The target is a YbaB/EbfC DNA-binding family protein from Actinocatenispora.

Target sequence: MPATTDHERAAGAPPREIDETWIEEAVTHYRQLERRRAELADRVAHADVTIRSGDGLVEIVVGADGAFHDVRIADAALRTLTARDLSRTVLGACQQARTAADWARQKLAEQEFGTEPFGPRG

Starting nanobody sequence: QVQLVESGGGLVQAGGSLRLSCAASGSIFNIVAMGWYRQAPGKQRELVAAISSDGVTIYADSVKGRFTISRDNAKNTVYLQMNSLKPGDTAVYYCNLLKQDGNSFEIYWGQGTQVTVSS

The predicted pose of the binder on its target:
Amino acid sequence: MPATTDHERAAGAPPREIDETWIEEAVTHYRQLERRRAELADRVAHADVTIRSGDGLVEIVVGADGAFHDVRIADAALRTLTARDLSRTVLGACQQARTAADWARQKLAEQEFGTEPFGPRG
Amino acid sequence: QVQLVESGGGLVQAGGSLRLSCAASGSIFNIVAMGWYRQAPGKQRELVAAISSDGVTIYADSVKGRFTISRDNAKNTVYLQMNSLKPGDTAVYYCNLLKQDGNSFEIYWGQGTQVTVSS
């Protein structure tokens, strides 16, 4: 009967089987990150950013993902602004909305993942 | 209820400098960012510079290297140091503030301060 070679000593112990446990831990961590990223995407899509023009006559609502949800124009705007002035006011508010949505998305990502230079890839 | 008060505008010769200040007061919890926009006659209001609550800054290409935005968190005040001013910098400068309330965000604006750069 050949001698069995499992006389392990401290010096002779085989390397630990790291690859299976390490992989399971990595997969679990990755899935938690994916879940958190999906939750963030949902928060971003449902976070409202409200922009009012300086005169208060135009209001724009966008999601933090940049999607436009609403444009509200007061009746007074139609009586006090030319079409050109109203158009300029709306366009200005839209441009502000894009910047504000970016800041809001970054803030929500910071709250979920902490400060990252580039944030999660979108 | 947020109030923004700008100061520091005025008339200056080309090549000169100005420093704008904007102090925020009222319900100023959860400030996300503060910034400066400008509007010249017949033009759209455009971003000049902004700074996040964490100190991240952005600048319009036209002002990079000449303007510096900074923030005093203790005073809830943002500053715009404007150097090497050009006649094209003439505009009304507006401060704004982006505030978070739960999952909602809202912008507040100041009344604006005039900057005039003579040649």

All structures and binding effects here are model predictions, and experiments might show something different.

## Glutamate at 105

The binder's F105, in CDR3, rests against target A47, V49, A104 and L108 and forms backbone hydrogen bonds with target D48 and T50. What does F105E do?

Computed binding goes down sharply, and the candidate cannot be placed reliably on the target. A charged side chain probably fares badly in this hydrophobic pocket.

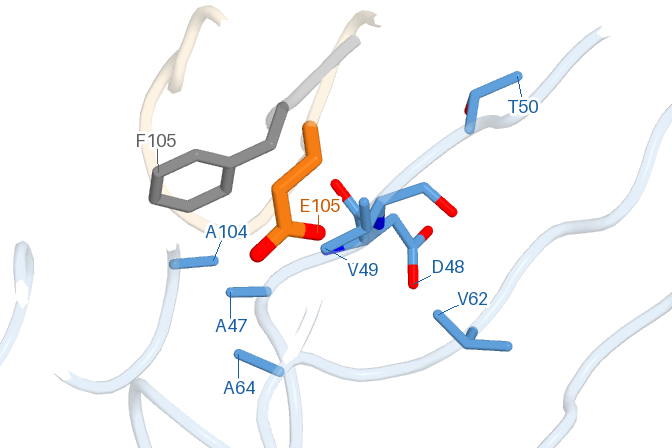
F105E laid onto the earlier pose near target A47, V49 and A104, with the old side chain gray, the new one orange and target residues blue. Dashes in these pictures mark polar contacts in a single prediction; the text goes by what most predictions agree on, which may be fewer bonds.

## Tryptophan at 103

In CDR3, N103 touches target A47 and hydrogen-bonds to the backbones of target R43 and D48. How does N103W fare?

It is a poorer predicted binder. The tryptophan keeps the D48 bond but leaves A47 for target R43 and H46, while binder E106 loses its salt bridge to target R52. The bulky ring may displace the loop.

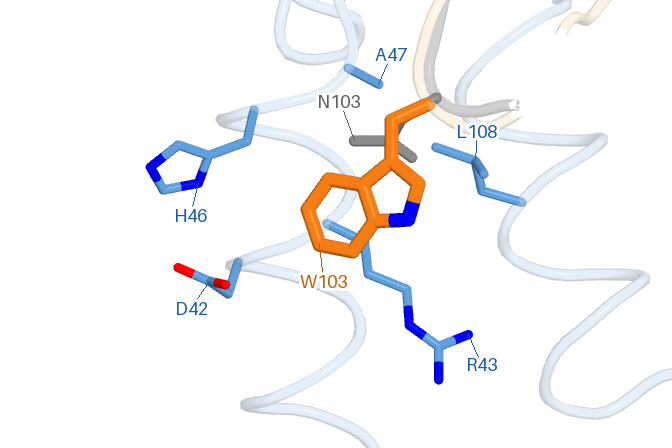
N103W beside target R43, H46 and A47.

## Threonine at 104

The binder's neighboring S104 only grazes target D48. Does S104T make a difference?

Computed binding is essentially unchanged, so the starting design remains the baseline. Threonine also just brushes D48. Binder N103 loses its hydrogen bond to target R43, suggesting that this bond matters little.

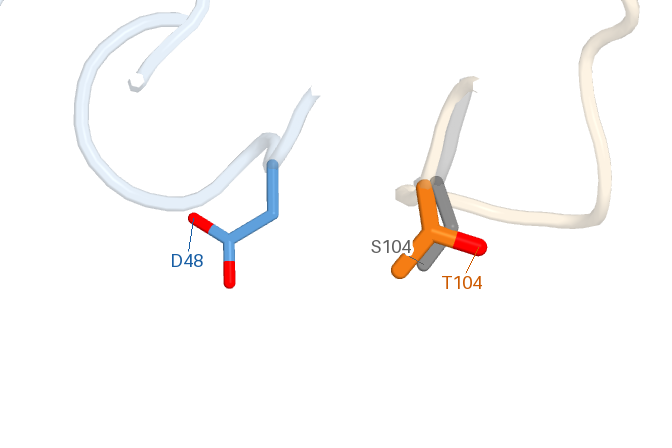
S104T next to target D48.

## Histidine at 103

Binder N103 lies against target A47, bonded to the backbones of target R43 and D48. What follows from N103H?

The substitution is predicted to weaken binding. Histidine hardly reaches A47 or D48, and framework G42 loses its hydrogen bond to target R88. A ring may fit here less snugly than asparagine.

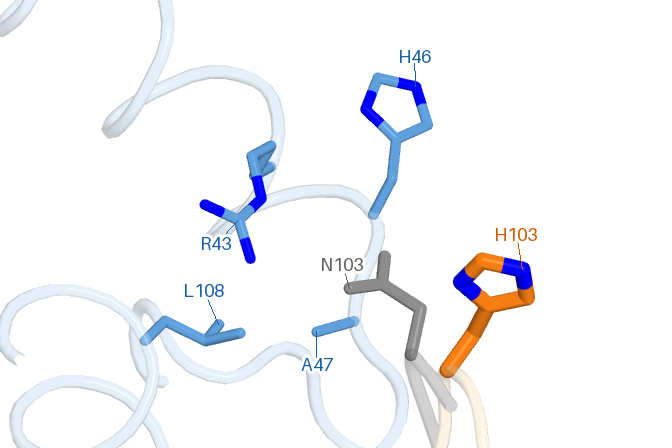
N103H near target R43, H46 and A47.

## Leucine at 105, methionine at 106

Binder F105 fills the target's hydrophobic pocket, and binder E106 pairs with target R52. What happens with F105L+E106M?

The modelled interface deteriorates severely, leaving no dependable pose. Both an aromatic ring and a complementary charge are gone, and this candidate alone cannot separate their effects.

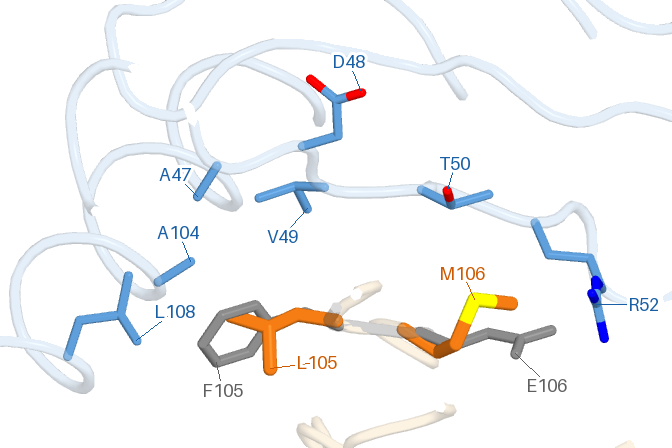
F105L+E106M with target A47, V49, R52 and L108.

## Tryptophan at 105

The binder's F105 ring sits among target A47, V49, A104 and L108. How does the larger ring of F105W compare?

It is predicted to diminish binding greatly, and its placement is uncertain. Aromatic character is apparently not enough, perhaps because tryptophan is too wide for the pocket.

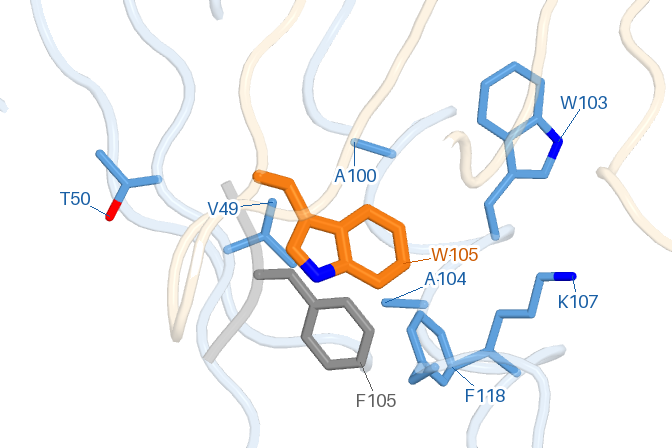
F105W near target V49, W103 and A104.

## Leucine at 105 alone

F105L changes the binder residue in that same pocket while leaving binder E106 intact. Where does computed binding go?

It goes down, though less than with F105L+E106M, suggesting that E106M adds a cost in that pair. No trustworthy pose emerges, but leucine may fill the pocket less completely than phenylalanine.

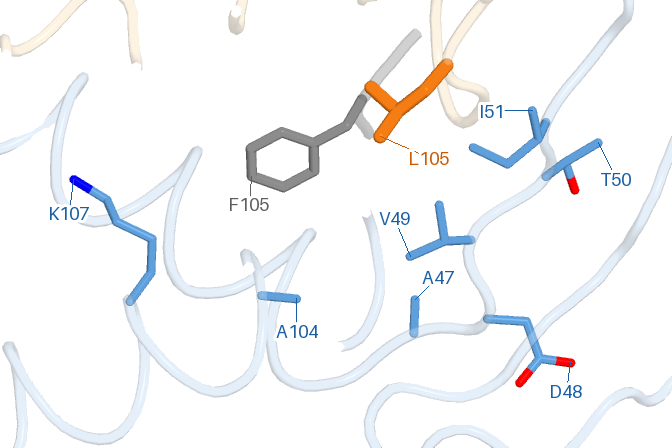
F105L among target A47, V49 and A104.

## Leucine at 107

I107, in CDR3, pairs its backbone with target T50 and contacts target I51 and A100. What does its isomer do in I107L?

The substitution is predicted to strengthen binding and joins the baseline. Leucine keeps T50 and I51 but gives up A100, so the contacts do not explain the gain.

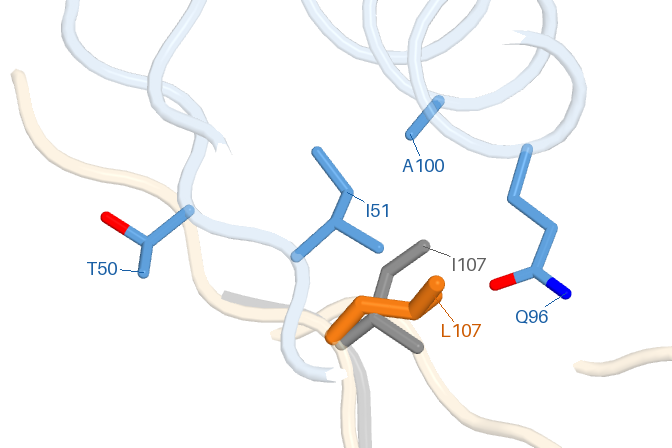
I107L beside target T50, I51 and A100.

## Proline at 33

In CDR1, A33 leans on target W103. What is the effect of A33P?

The modelled interface deteriorates. Proline still meets W103 and CDR3 gains some packing, but binder V32 leaves W103, and framework G42 and Q44 lose contact with target R88 and L91, respectively. Proline's rigid backbone may shift how the nanobody sits.

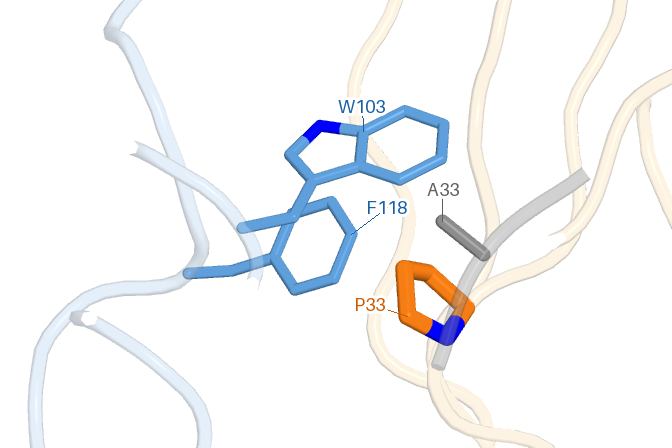
A33P with target W103 and F118.

## Serine at 54

D54, in CDR2, lies close to target E110, which is also negatively charged. How does D54S turn out?

Computed binding goes up, and D54S is carried forward with I107L. Serine hydrogen-bonds to E110, so the likely benefit is the exchange of a repulsion for an attraction.

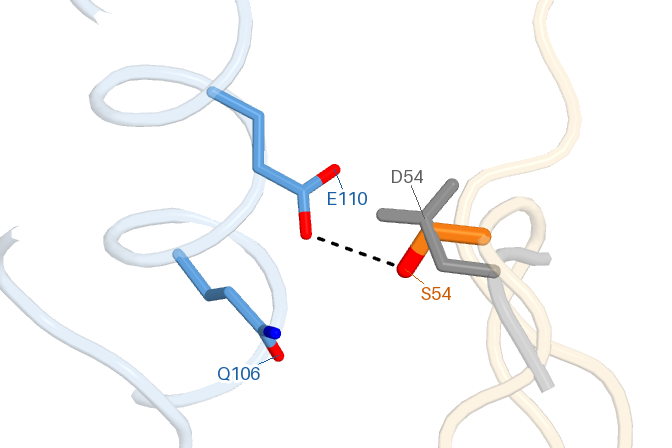
D54S near target Q106 and E110.

## Methionine at 52, glutamate at 53

Also in CDR2, S52 touches target W103 and S53 hydrogen-bonds to target K107. What comes of S52M+S53E?

This candidate is a poorer predicted binder. Methionine reaches target W103, Q106 and K107, and glutamate forms a salt bridge with K107, but binder I58 comes away from W103. That loss, or a new negative charge near target E110, may outweigh the additions, though neither substitution is tested alone.

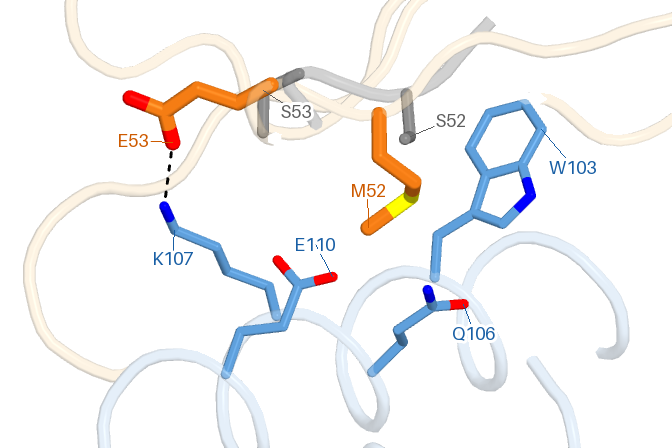
S52M+S53E with target W103, Q106, K107 and E110.

## Glycine at 104

Binder S104 makes only glancing contact with target D48. Does removing its side chain with S104G matter?

The change is predicted to diminish binding. Glycine still skims D48, but despite some new packing elsewhere, binder V32 and S52 lose target W103, and binder L98 loses target A100. Added flexibility may unsettle CDR3 in a way that threonine does not.

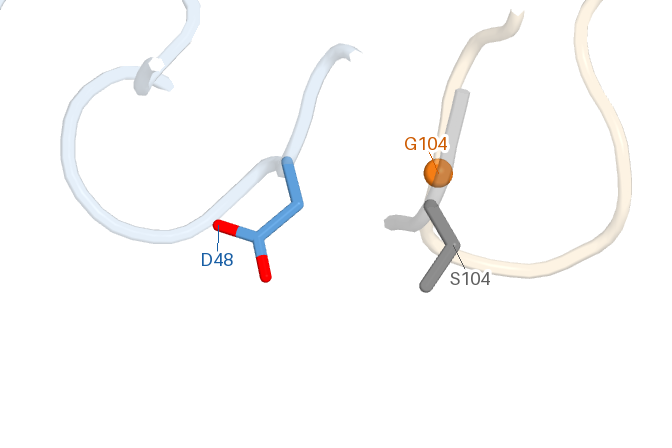
S104G beside target D48.

## Glutamate at 54, alanine at 103

Binder S54 hydrogen-bonds to target E110, while binder N103 contacts target A47 and the D48 backbone. How does S54E+N103A compare with the baseline?

Computed binding drops steeply. Glutamate presses a like charge against E110, and alanine scarcely meets A47 or D48. Both plausibly contribute, in unknown shares.

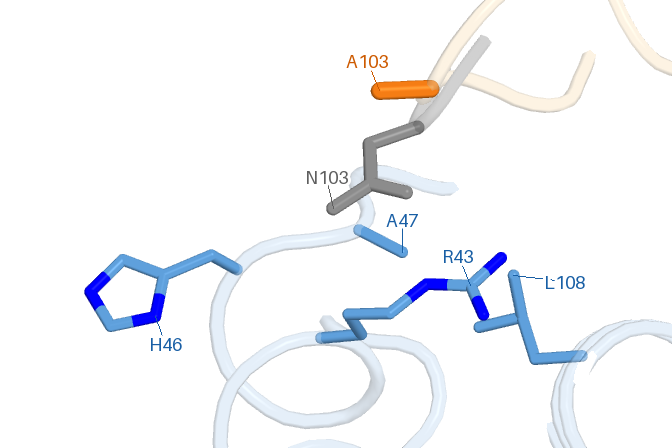
N103A near target R43, H46 and A47.

## Tryptophan at 105, revisited

With I107L and D54S in place, binder F105 still contacts target A47, V49, A104 and L108. What does F105W do in this setting?

It again makes a far poorer predicted binder, with no reliable pose. The apparent mismatch in size persists on this baseline.

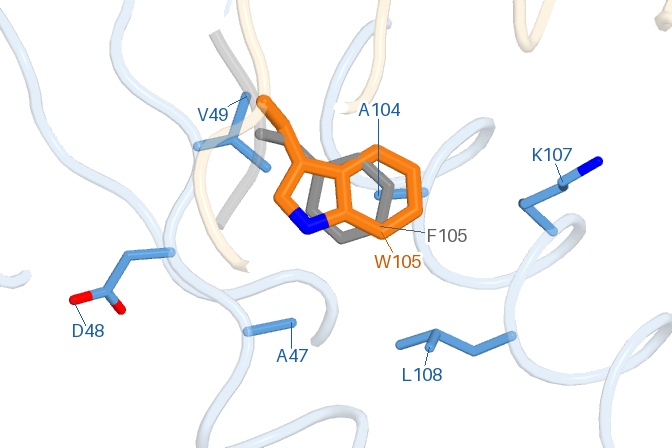
F105W among target A47, V49, A104 and L108.

## Valine at 50, aspartate at 105

A50, in CDR2, lightly brushes target W103, while binder F105 occupies the hydrophobic pocket. What results from A50V+F105D?

The pair is predicted to weaken binding drastically, and the arrangement of the complex becomes uncertain. Aspartate is the likelier cause, given F105E, but valine's effect is not isolated.

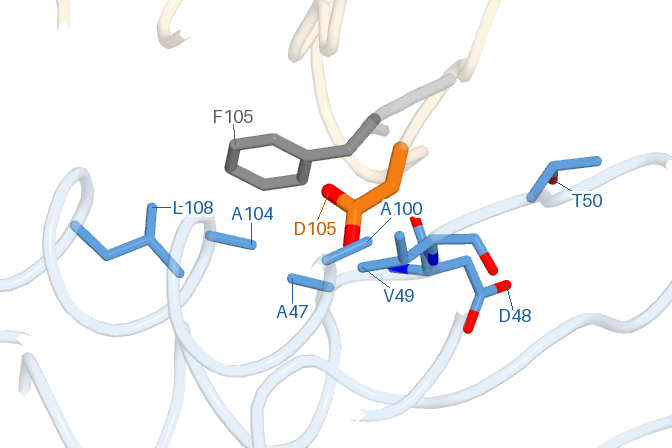
F105D laid onto the earlier pose near target A47, V49, A104 and L108.

## Lysine at 58, threonine at 107

I58, in CDR2, lies against target W103, and binder L107 touches target I51 while pairing with the target's T50 backbone. What does I58K+L107T bring?

The modelled interface improves, and both substitutions enter the baseline. The new residues keep those contacts, with lysine probably using its hydrocarbon stem. Framework Y37 gains contact with target Q96, and framework Q44 meets target R88 and hydrogen-bonds to target Q95. Closer seating of the framework may explain the gain, but neither substitution can be credited alone.

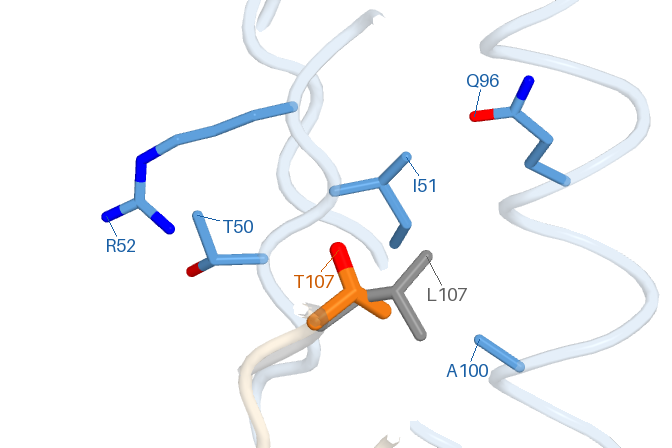
L107T beside target T50, I51 and Q96.

## What this target wants

The best design carries D54S+I58K+I107T relative to the start. It is a far better predicted binder, with a confidently modelled interface.

Final sequence: QVQLVESGGGLVQAGGSLRLSCAASGSIFNIVAMGWYRQAPGKQRELVAAISSSGVTKYADSVKGRFTISRDNAKNTVYLQMNSLKPGDTAVYYCNLLKQDGNSFETYWGQGTQVTVSS

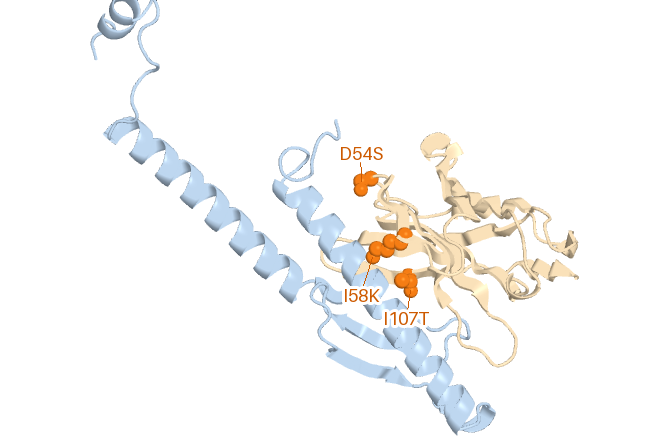
The final complex, with the target pale blue, the binder pale orange and the side chains changed by D54S+I58K+I107T as orange spheres.

The predictions favor a CDR3 that pairs its backbone with the target strand at D48 and T50 and sets phenylalanine 105 among target A47, V49, A104 and L108. Around that anchor, they favor asparagine at binder position 103, serine or threonine at 104, and probably glutamate at 106, opposite target R52. Binder position 107 keeps its backbone bond with isoleucine, leucine or threonine.

Along the target helix, binder V32, A33, A50, S52, V56, K58 and L98 surround target W103, and a small, neutral hydrogen-bonding residue at binder position 54 suits target E110. Framework Y37, G42, Q44 and W109 extend the interface across the target's R88 to Q96 stretch.

The predictions disfavor acidic residues, leucine or tryptophan at binder position 105, rings at 103, glycine at 104, proline at 33, and negative charge facing target E110.